# Editing a nanobody against chorismate mutase

Target, chorismate mutase: MPVRGIRGATTVACDQQQDVLASTSELLEQMQRVNSFALPEIAAVLFTATSDIHSVFPARAARNMGWGQVPLLCFQEVETEGALPLCIRILILWNTDLNQDQIKHVYLHGAEILRPDLISE

Starting nanobody, numbered sequentially along the chain: QVQLVESGGGLVQAGGSLRLSCAASGSISDVRVNGWYRQAPGKQRELVAAIFSNGATNYADSVKGRFTISRDNAKNTVYLQMNSLKPGDTAVYYCNLLLLDGKRLYEYWGQGTQVTVSS

Predicted complex (target, then binder):
């Protein structure tokens, strides 16, 4: 059974714990809904946050949703000039027989500009 | 509060050109991203082009080389020059603006302008 990556991204209205947790939970719920994965199938969830987010670890949203047995790790996003502010990205590593082109990625709110079909450099 | 008003849509024959404008009014502070989305009947809304605060631009593959986004910061107006139009470009085009005001991020949408490309 291969491992596939599920990408997700969203923006947060401001750097407050309730806003960070609510936006992260919304993103995780949508990623699970559109892919229909079960938690025992998840190898890990990796989170990044832009440097303007430091009120809470986004991974707490996953623990609050009952994902406590899933390995979770948070990172600071690479800082670049002109990058999208107040942005949370998620990479879910999923044990599944699906092909990578069958995986449904999720981009919410201001992060819709990060969709792969739009990034041509 | 910010209001976005699109203009410049209409009916054009394939191969023709249109220029869309979107003027932002109200309390405009730190513009982070200004862009154009479109939605054709029965399809999901898609990003067409965006311009970032540092001047960088992104384009959908389907429009790259044909469309050009630009922004006049003094007028708080974003433009979309659409050349070599195809019937597949027919959609309602929406202006989008992402602002950072203090430490809070705000997103605004226009009402949309119809672009119809006839063969």
């Amino acid at each position: 059974m291969p491992v596939r990556g599920i990408r997700g991204a969203t923006t947060v209205a401001c750097d407050q714990q309730q806003d960070v947790l609510a936006s992260t939970s919304e993103l995780l719920e949508q990623m699970q809904r559109v892919n229909s994965f079960a938690l025992p199938e998840i190898a890990a969830v990796l989170f990044t946050a832009t440097s303007d987010i430091h009120s809470v670890f986004p991974a707490r949203a996953a623990r609050n949703m009952g994902w406590g047995q899933v390995p979770l790790l948070c990172f600071q996003e690479v800082e670049t000039e002109g990058a999208l502010p107040l942005c949370i990205r998620i990479l879910i590593l999923w044990n599944t027989d699906l092909n990578q082109d069958q995986i449904k990625h999720v981009y919410l709110h201001g992060a819709e500009i990060l969709r792969p079909d739009l990034i041509s450099e | 509060q910010v209001q976005l008003v699109e203009s410049g849509g209409g009916l054009v024959q394939a191969g023709g050109s249109l220029r869309l404008s979107c003027a932002a009014s109200g309390s405009i502070s730190d513009v982070r991203v200004n862009g154009w989305y479109r939605q054709a009947p029965g399809k999901q809304r898609e990003l067409v082009a965006a311009i970032f605060s540092n001047g960088a631009t992104n384009y959908a593959d389907s429009v790259k080389g044909r469309f050009t986004i630009s922004r006049d910061n003094a007028k708080n107006t974003v433009y979309l020059q659409m050349n070599s139009l195809k019937p597949g470009d027919t959609a309602v085009y929406y202006c989008n603006l992402l602002l950072l005001d203090g430490k809070r991020l705000y997103e605004y949408w226009g009402q949309g302008t119809q672009v119809t490309v006839s063969s």

Every structure and every effect on binding described here is a computational prediction, not a measurement.

## Y59->L

The starting design is the first reference. Its CDR2 residue Y59 only grazes target L118, so what happens when leucine takes its place?

Predicted binding is essentially unchanged, and the edit is not kept. L59 rests against target E121 and forms a backbone hydrogen bond with I119, while binder T57 pairs with the E121 backbone. CDR2 thus lines up along a target strand, though the contacts do not explain why this brings no gain.

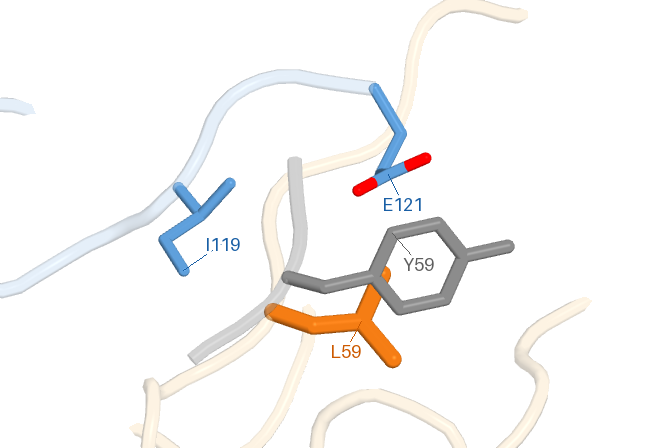
Y59->L beside target I119 and E121, with the old side chain gray, the new one orange and target residues blue. The close-ups each come from a single predicted structure, whose polar contacts are dashed; the description keeps to bonds found in a majority of the models.

## F52->L/A56->I

In CDR2, F52 lies against I113 on a target helix, while A56 has no lasting contact. How does a smaller side chain at 52 fare alongside a larger one at 56?

Predicted binding is stronger, and this variant becomes the reference. L52 keeps the I113 contact, and I56 brushes target S120 and E121. Binder T57 and Y59 pair with the backbones of target E121 and I119, and binder Y37 meets target E112, while binder N54 loses its hydrogen bond to target E81. The loop may sit better against the strand, but neither edit can be credited alone.

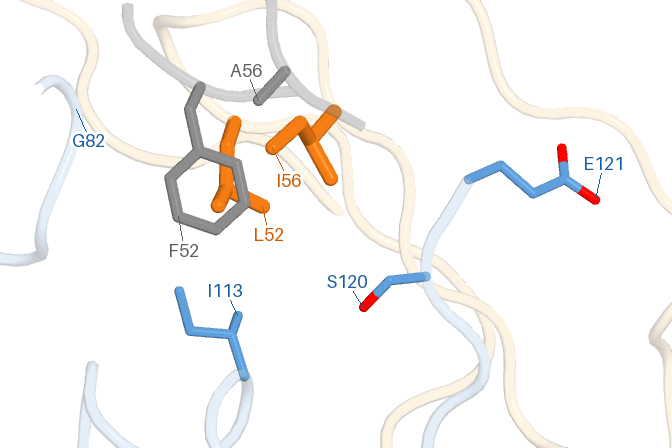
F52->L/A56->I near target G82, I113, S120 and E121.

## N58->W/L105->F

CDR2's N58 hydrogen-bonds to target S120 and the I113 backbone, and touches L118. CDR3's L105 nestles against target T11, A13 and L86, pairing with the A13 backbone. Can both sites take aromatic rings?

The variant ranks far lower and is dropped. No reliable bound arrangement emerges, so there are no new contacts to read. Crowding is plausible, but either ring could be responsible.

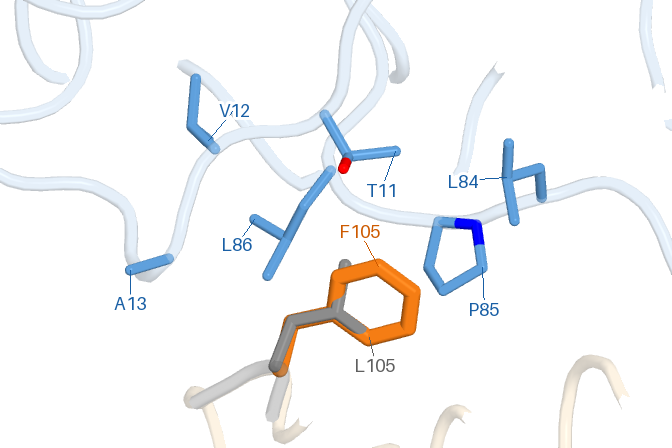
The L105->F edit near target T11, A13, P85 and L86.

## Y59->P

Binder Y59 now pairs with the backbone of target I119 and leans on E121. Would proline serve here?

The edit is predicted to impair binding, so Y59 stays. P59 merely skims target L118, and the I119 pairing disappears. Binder T57 loses its backbone bond to target E121 and binder N58 loses L118 and its S120 bond, although binder Y37 gains a hydrogen bond to target E112. Proline lacks a backbone NH and restricts the chain's shape, which probably disrupts the strand pairing.

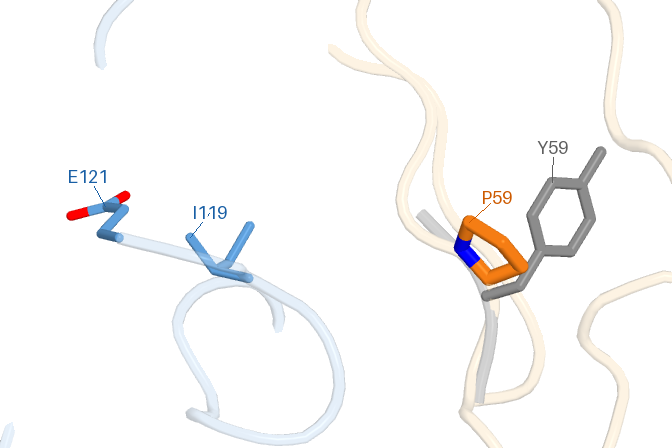
Y59->P beside target I119 and E121.

## L98->A

L98 in CDR3 touches only target G110. What does trimming it to alanine do?

The edit is predicted to destabilize the complex severely, leaving no dependable binding position, and is discarded. So small a contact hardly explains this. The leucine may also support CDR3's shape or fill space beneath the loop.

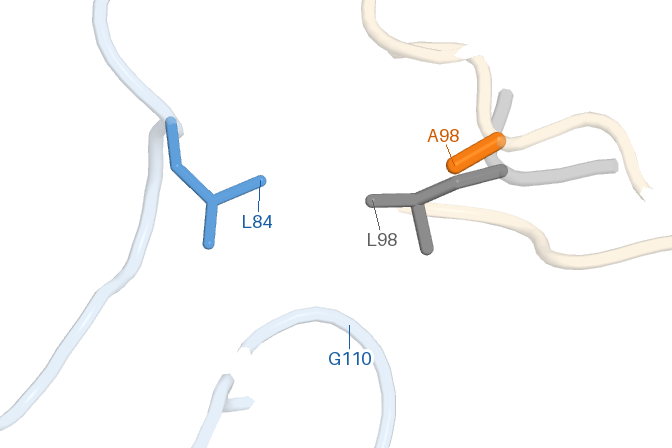
L98->A near target L84 and G110.

## N58->I/L105->F

Binder N58 bonds to target I113 and S120, and binder L105 sits against target T11, A13 and L86. What if phenylalanine at 105 is joined by isoleucine at 58?

The pair is predicted to be harmless, but offers no gain and is not kept. I58 lies on target L118 and S120 without asparagine's hydrogen bonds. F105 touches target T11, P85 and L86 and retains the A13 pairing, while binder L98 leaves target G110. Since phenylalanine can fit, tryptophan at 58 becomes the likelier cause of the earlier large drop.

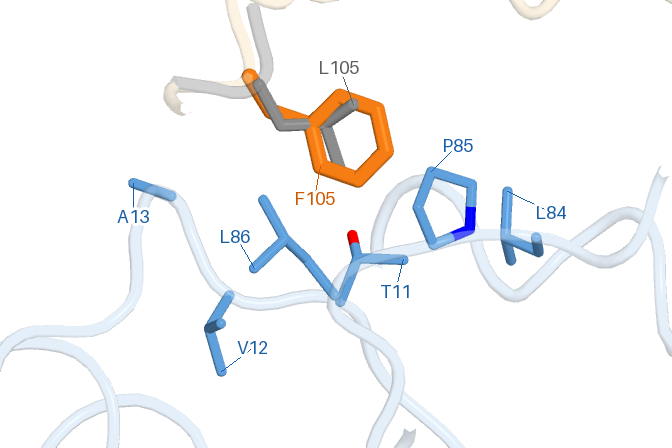
The L105->F edit among target T11, A13, P85 and L86.

## L52->F/I56->V

Binder L52 contacts target I113, and binder I56 lightly touches target S120 and E121. How does restoring phenylalanine while shortening 56 to valine turn out?

Predicted binding is weaker, and the reference stands. F52 still meets I113, but V56 makes no steady contact. Binder N54 regains its bond to target E81, while framework K64 loses a salt bridge to target E121. This again favors leucine with isoleucine, perhaps for how they seat CDR2, without separating their roles.

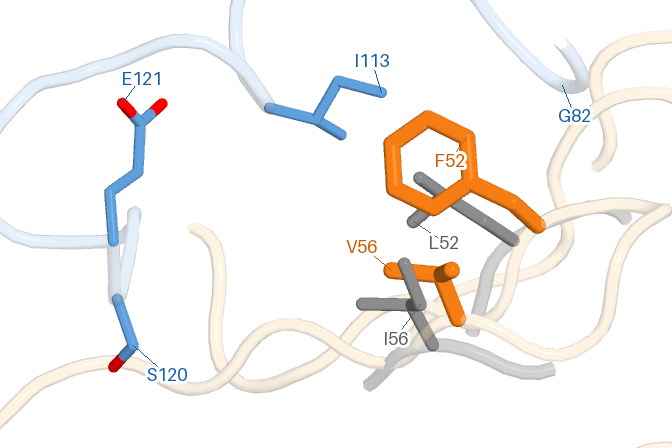
L52->F/I56->V near target G82, I113, S120 and E121.

## E107->M

CDR3's E107 rests against H109 in a target loop. What comes of exchanging its charge for methionine's nonpolar chain?

The edit is predicted to be helpful, giving a new reference. M107 keeps the H109 contact, and binder Y37 gains a hydrogen bond to target E112. Methionine may cover the histidine without the cost of partly burying a charge near the acidic E112. Binder L98 loses target G110, which suggests that leucine's importance lies beyond that contact.

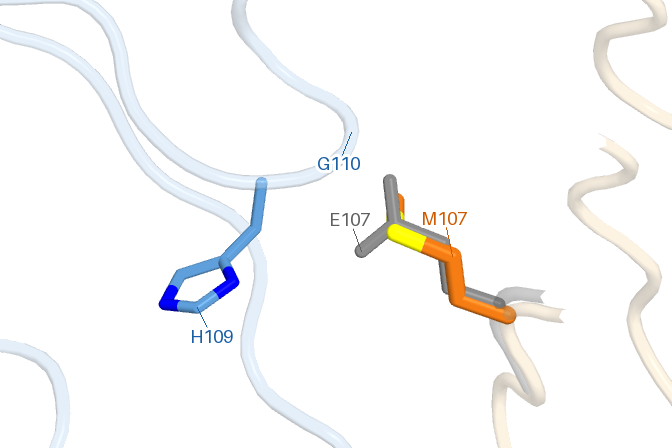
E107->M beside target H109 and G110.

## N58->R

Binder N58 reaches the target's I113 backbone, L118 and S120. How does the longer, positively charged arginine compare?

The edit is predicted to stabilize the complex and is carried forward. R58 preserves those interactions, adds a hydrogen bond to the backbone of target R115, and lies along S120. Its reach probably lets it donate to carbonyl oxygens at the end of the target helix while its stem covers the neighboring surface.

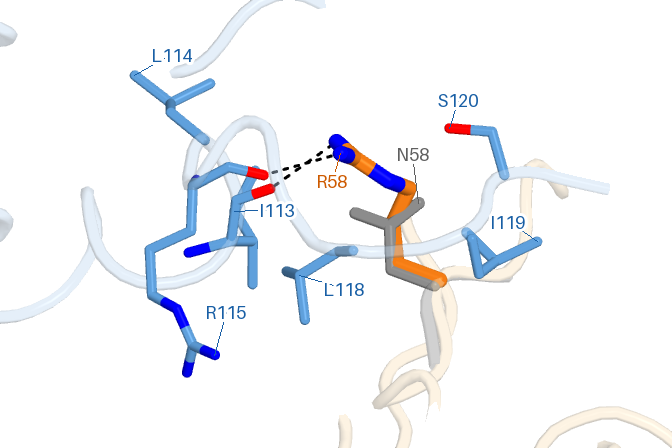
N58->R among target I113, R115, L118 and S120.

## R104->L

R104 in CDR3 lies across target A13 and C14 without a salt bridge. Can leucine do the same job?

This variant ranks lower and is set aside. L104 touches only C14, while binder L105 picks up target A13 and loses P85. Arginine's length may hold the loop in a better position, and its charge may suit the acidic target residues nearby.

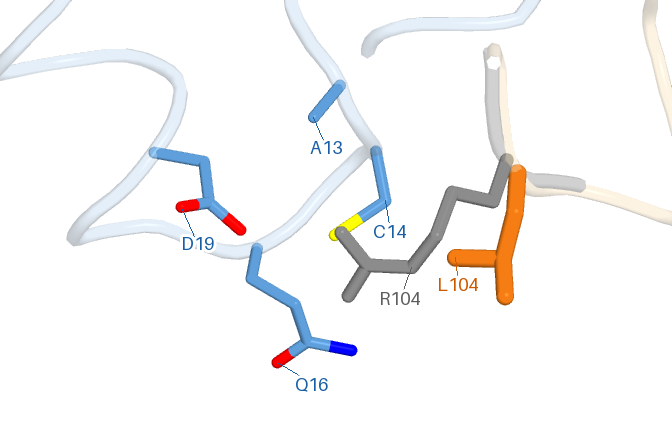
R104->L near target A13, C14, Q16 and D19.

## L105->I

Binder L105 fits against target T11, P85 and L86 and pairs with the A13 backbone. Does moving its branch point, as in isoleucine, matter?

The edit is predicted to be harmful, so leucine remains. I105 makes the same contacts, which therefore cannot explain the loss. Branching next to the backbone may make for a less comfortable fit.

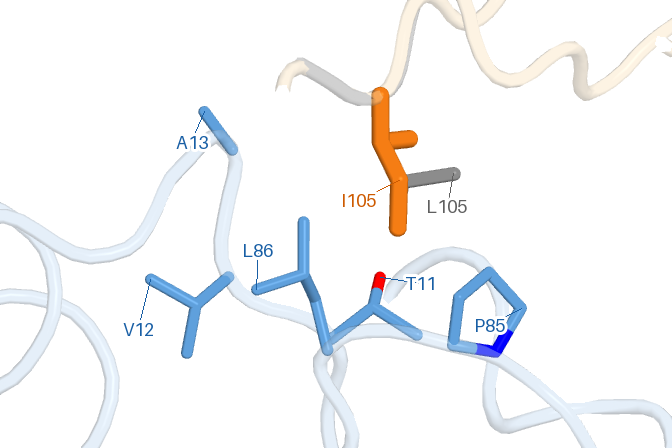
L105->I among target T11, A13, P85 and L86.

## R58->Q/L105->Q

Binder R58 bonds to target I113, R115 and S120, while binder L105 covers target T11, P85 and L86. What would glutamine do at both positions?

Predicted binding is much weaker, and neither edit is kept. Q58 retains the I113 and S120 bonds but misses R115. Q105 bonds to the target's V12 and A13 backbones and touches A13 and L86, but leaves T11 and P85. Salt bridges appear from binder K64 to target E121 and from binder R104 to target D19. These extra polar contacts apparently cannot offset the lost reach and nonpolar packing, though each edit's share is unknown.

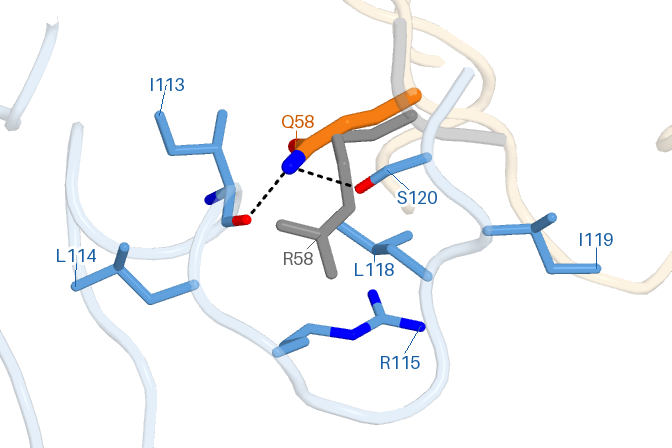
The R58->Q edit among target I113, R115, L118 and S120.

## S29->T/Y59->F

CDR1's S29 has no persistent target contact, and CDR2's Y59 engages target I119 and E121. What follows from adding a methyl group to one and removing the other's hydroxyl?

The variant ranks about level with the reference, which is retained. T29 still makes no steady contact, and F59 reproduces tyrosine's interactions. The hydroxyl seems dispensable, consistent with position 59 working largely through its backbone.

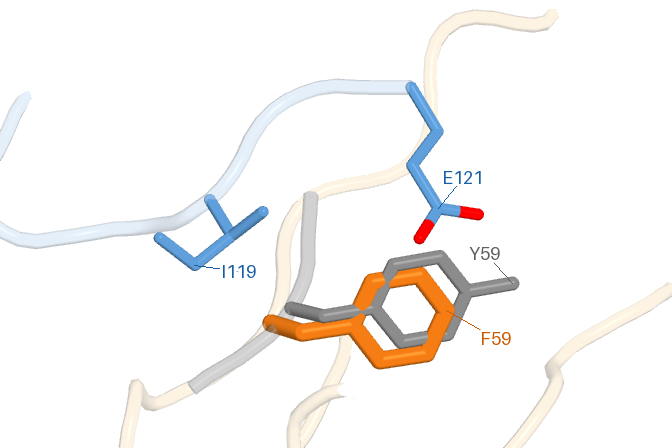
The Y59->F edit beside target I119 and E121.

## L105->Y

Binder L105 occupies the patch formed by target T11, P85 and L86. How is tyrosine received there?

The edit is predicted to impair binding greatly and is rejected, with no trustworthy bound structure to inspect. Phenylalanine was tolerated in a different background, so the ring alone is an unlikely cause. The added hydroxyl may crowd the site or be buried without a partner.

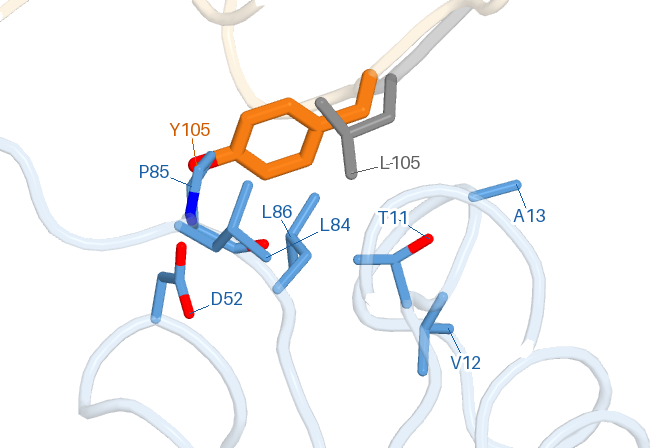
L105->Y laid onto the reference's pose, near target T11, A13, D52, P85 and L86.

## R58->Y

Binder R58 hydrogen-bonds to target I113, R115 and S120 and lies over L118. Can tyrosine, also long and able to donate a hydrogen bond, substitute?

Predicted binding is weaker, and arginine stays. Y58 rests on L118 and S120 but forms none of those bonds, and binder N54 parts from target G82. A rigid ring probably cannot aim a donor at the target backbone as flexible arginine does.

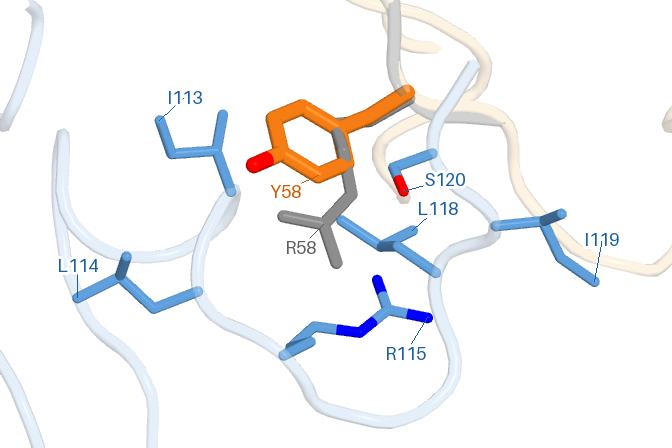
R58->Y among target I113, R115, L118 and S120.

## V33->I

V33 in CDR1 touches target I113. What does one more carbon change?

The edit is predicted to be neutral and is not adopted. I33 also reaches target G110, binder R104 forms a salt bridge with target D19, and binder L105 meets target A13. Meanwhile, binder R58 loses its bond to target R115 and its packing on S120, and binder N54 leaves target G82. The gains and losses may simply cancel.

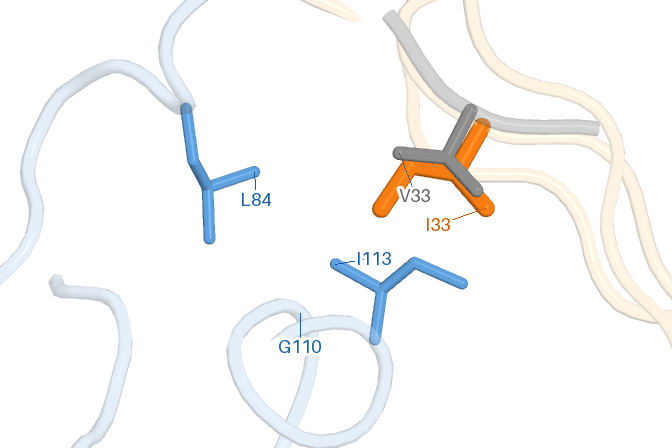
V33->I near target L84, G110 and I113.

## The resulting design

The best design carries F52->L/A56->I/N58->R/E107->M. It ranks far higher than the start, and its interface is predicted with confidence.

Final nanobody: QVQLVESGGGLVQAGGSLRLSCAASGSISDVRVNGWYRQAPGKQRELVAAILSNGITRYADSVKGRFTISRDNAKNTVYLQMNSLKPGDTAVYYCNLLLLDGKRLYMYWGQGTQVTVSS

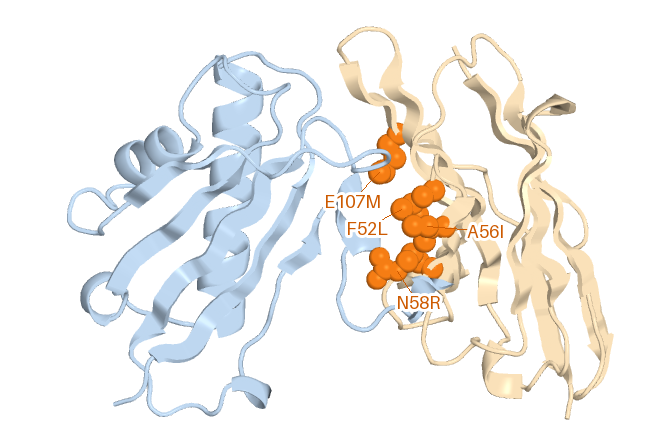
The final complex, with the target pale blue, the binder pale orange and side chains that differ from the start as orange spheres.

## What this target wants from a binder

The predictions favor nonpolar cover for target I113, supplied by binder V33, L47 and L52, with L52 and I56 supported as a pair. Beside this, binder positions 57 and 59 pair with the backbone of target E121 and I119. Position 59 tolerates leucine or phenylalanine as well as tyrosine, but proline is disfavored. Position 58 does best with arginine, a long, flexible donor that reaches the target's I113 and R115 backbones, while bulky rings there are best avoided.

In CDR3, the predictions favor leucine at 105, paired with target A13 and fitted against T11, P85 and L86. Isoleucine, tyrosine and probably glutamine suit that site less well. They also favor methionine over glutamate at 107 beside target H109, arginine over leucine at 104, and keeping L98 rather than trimming it to alanine.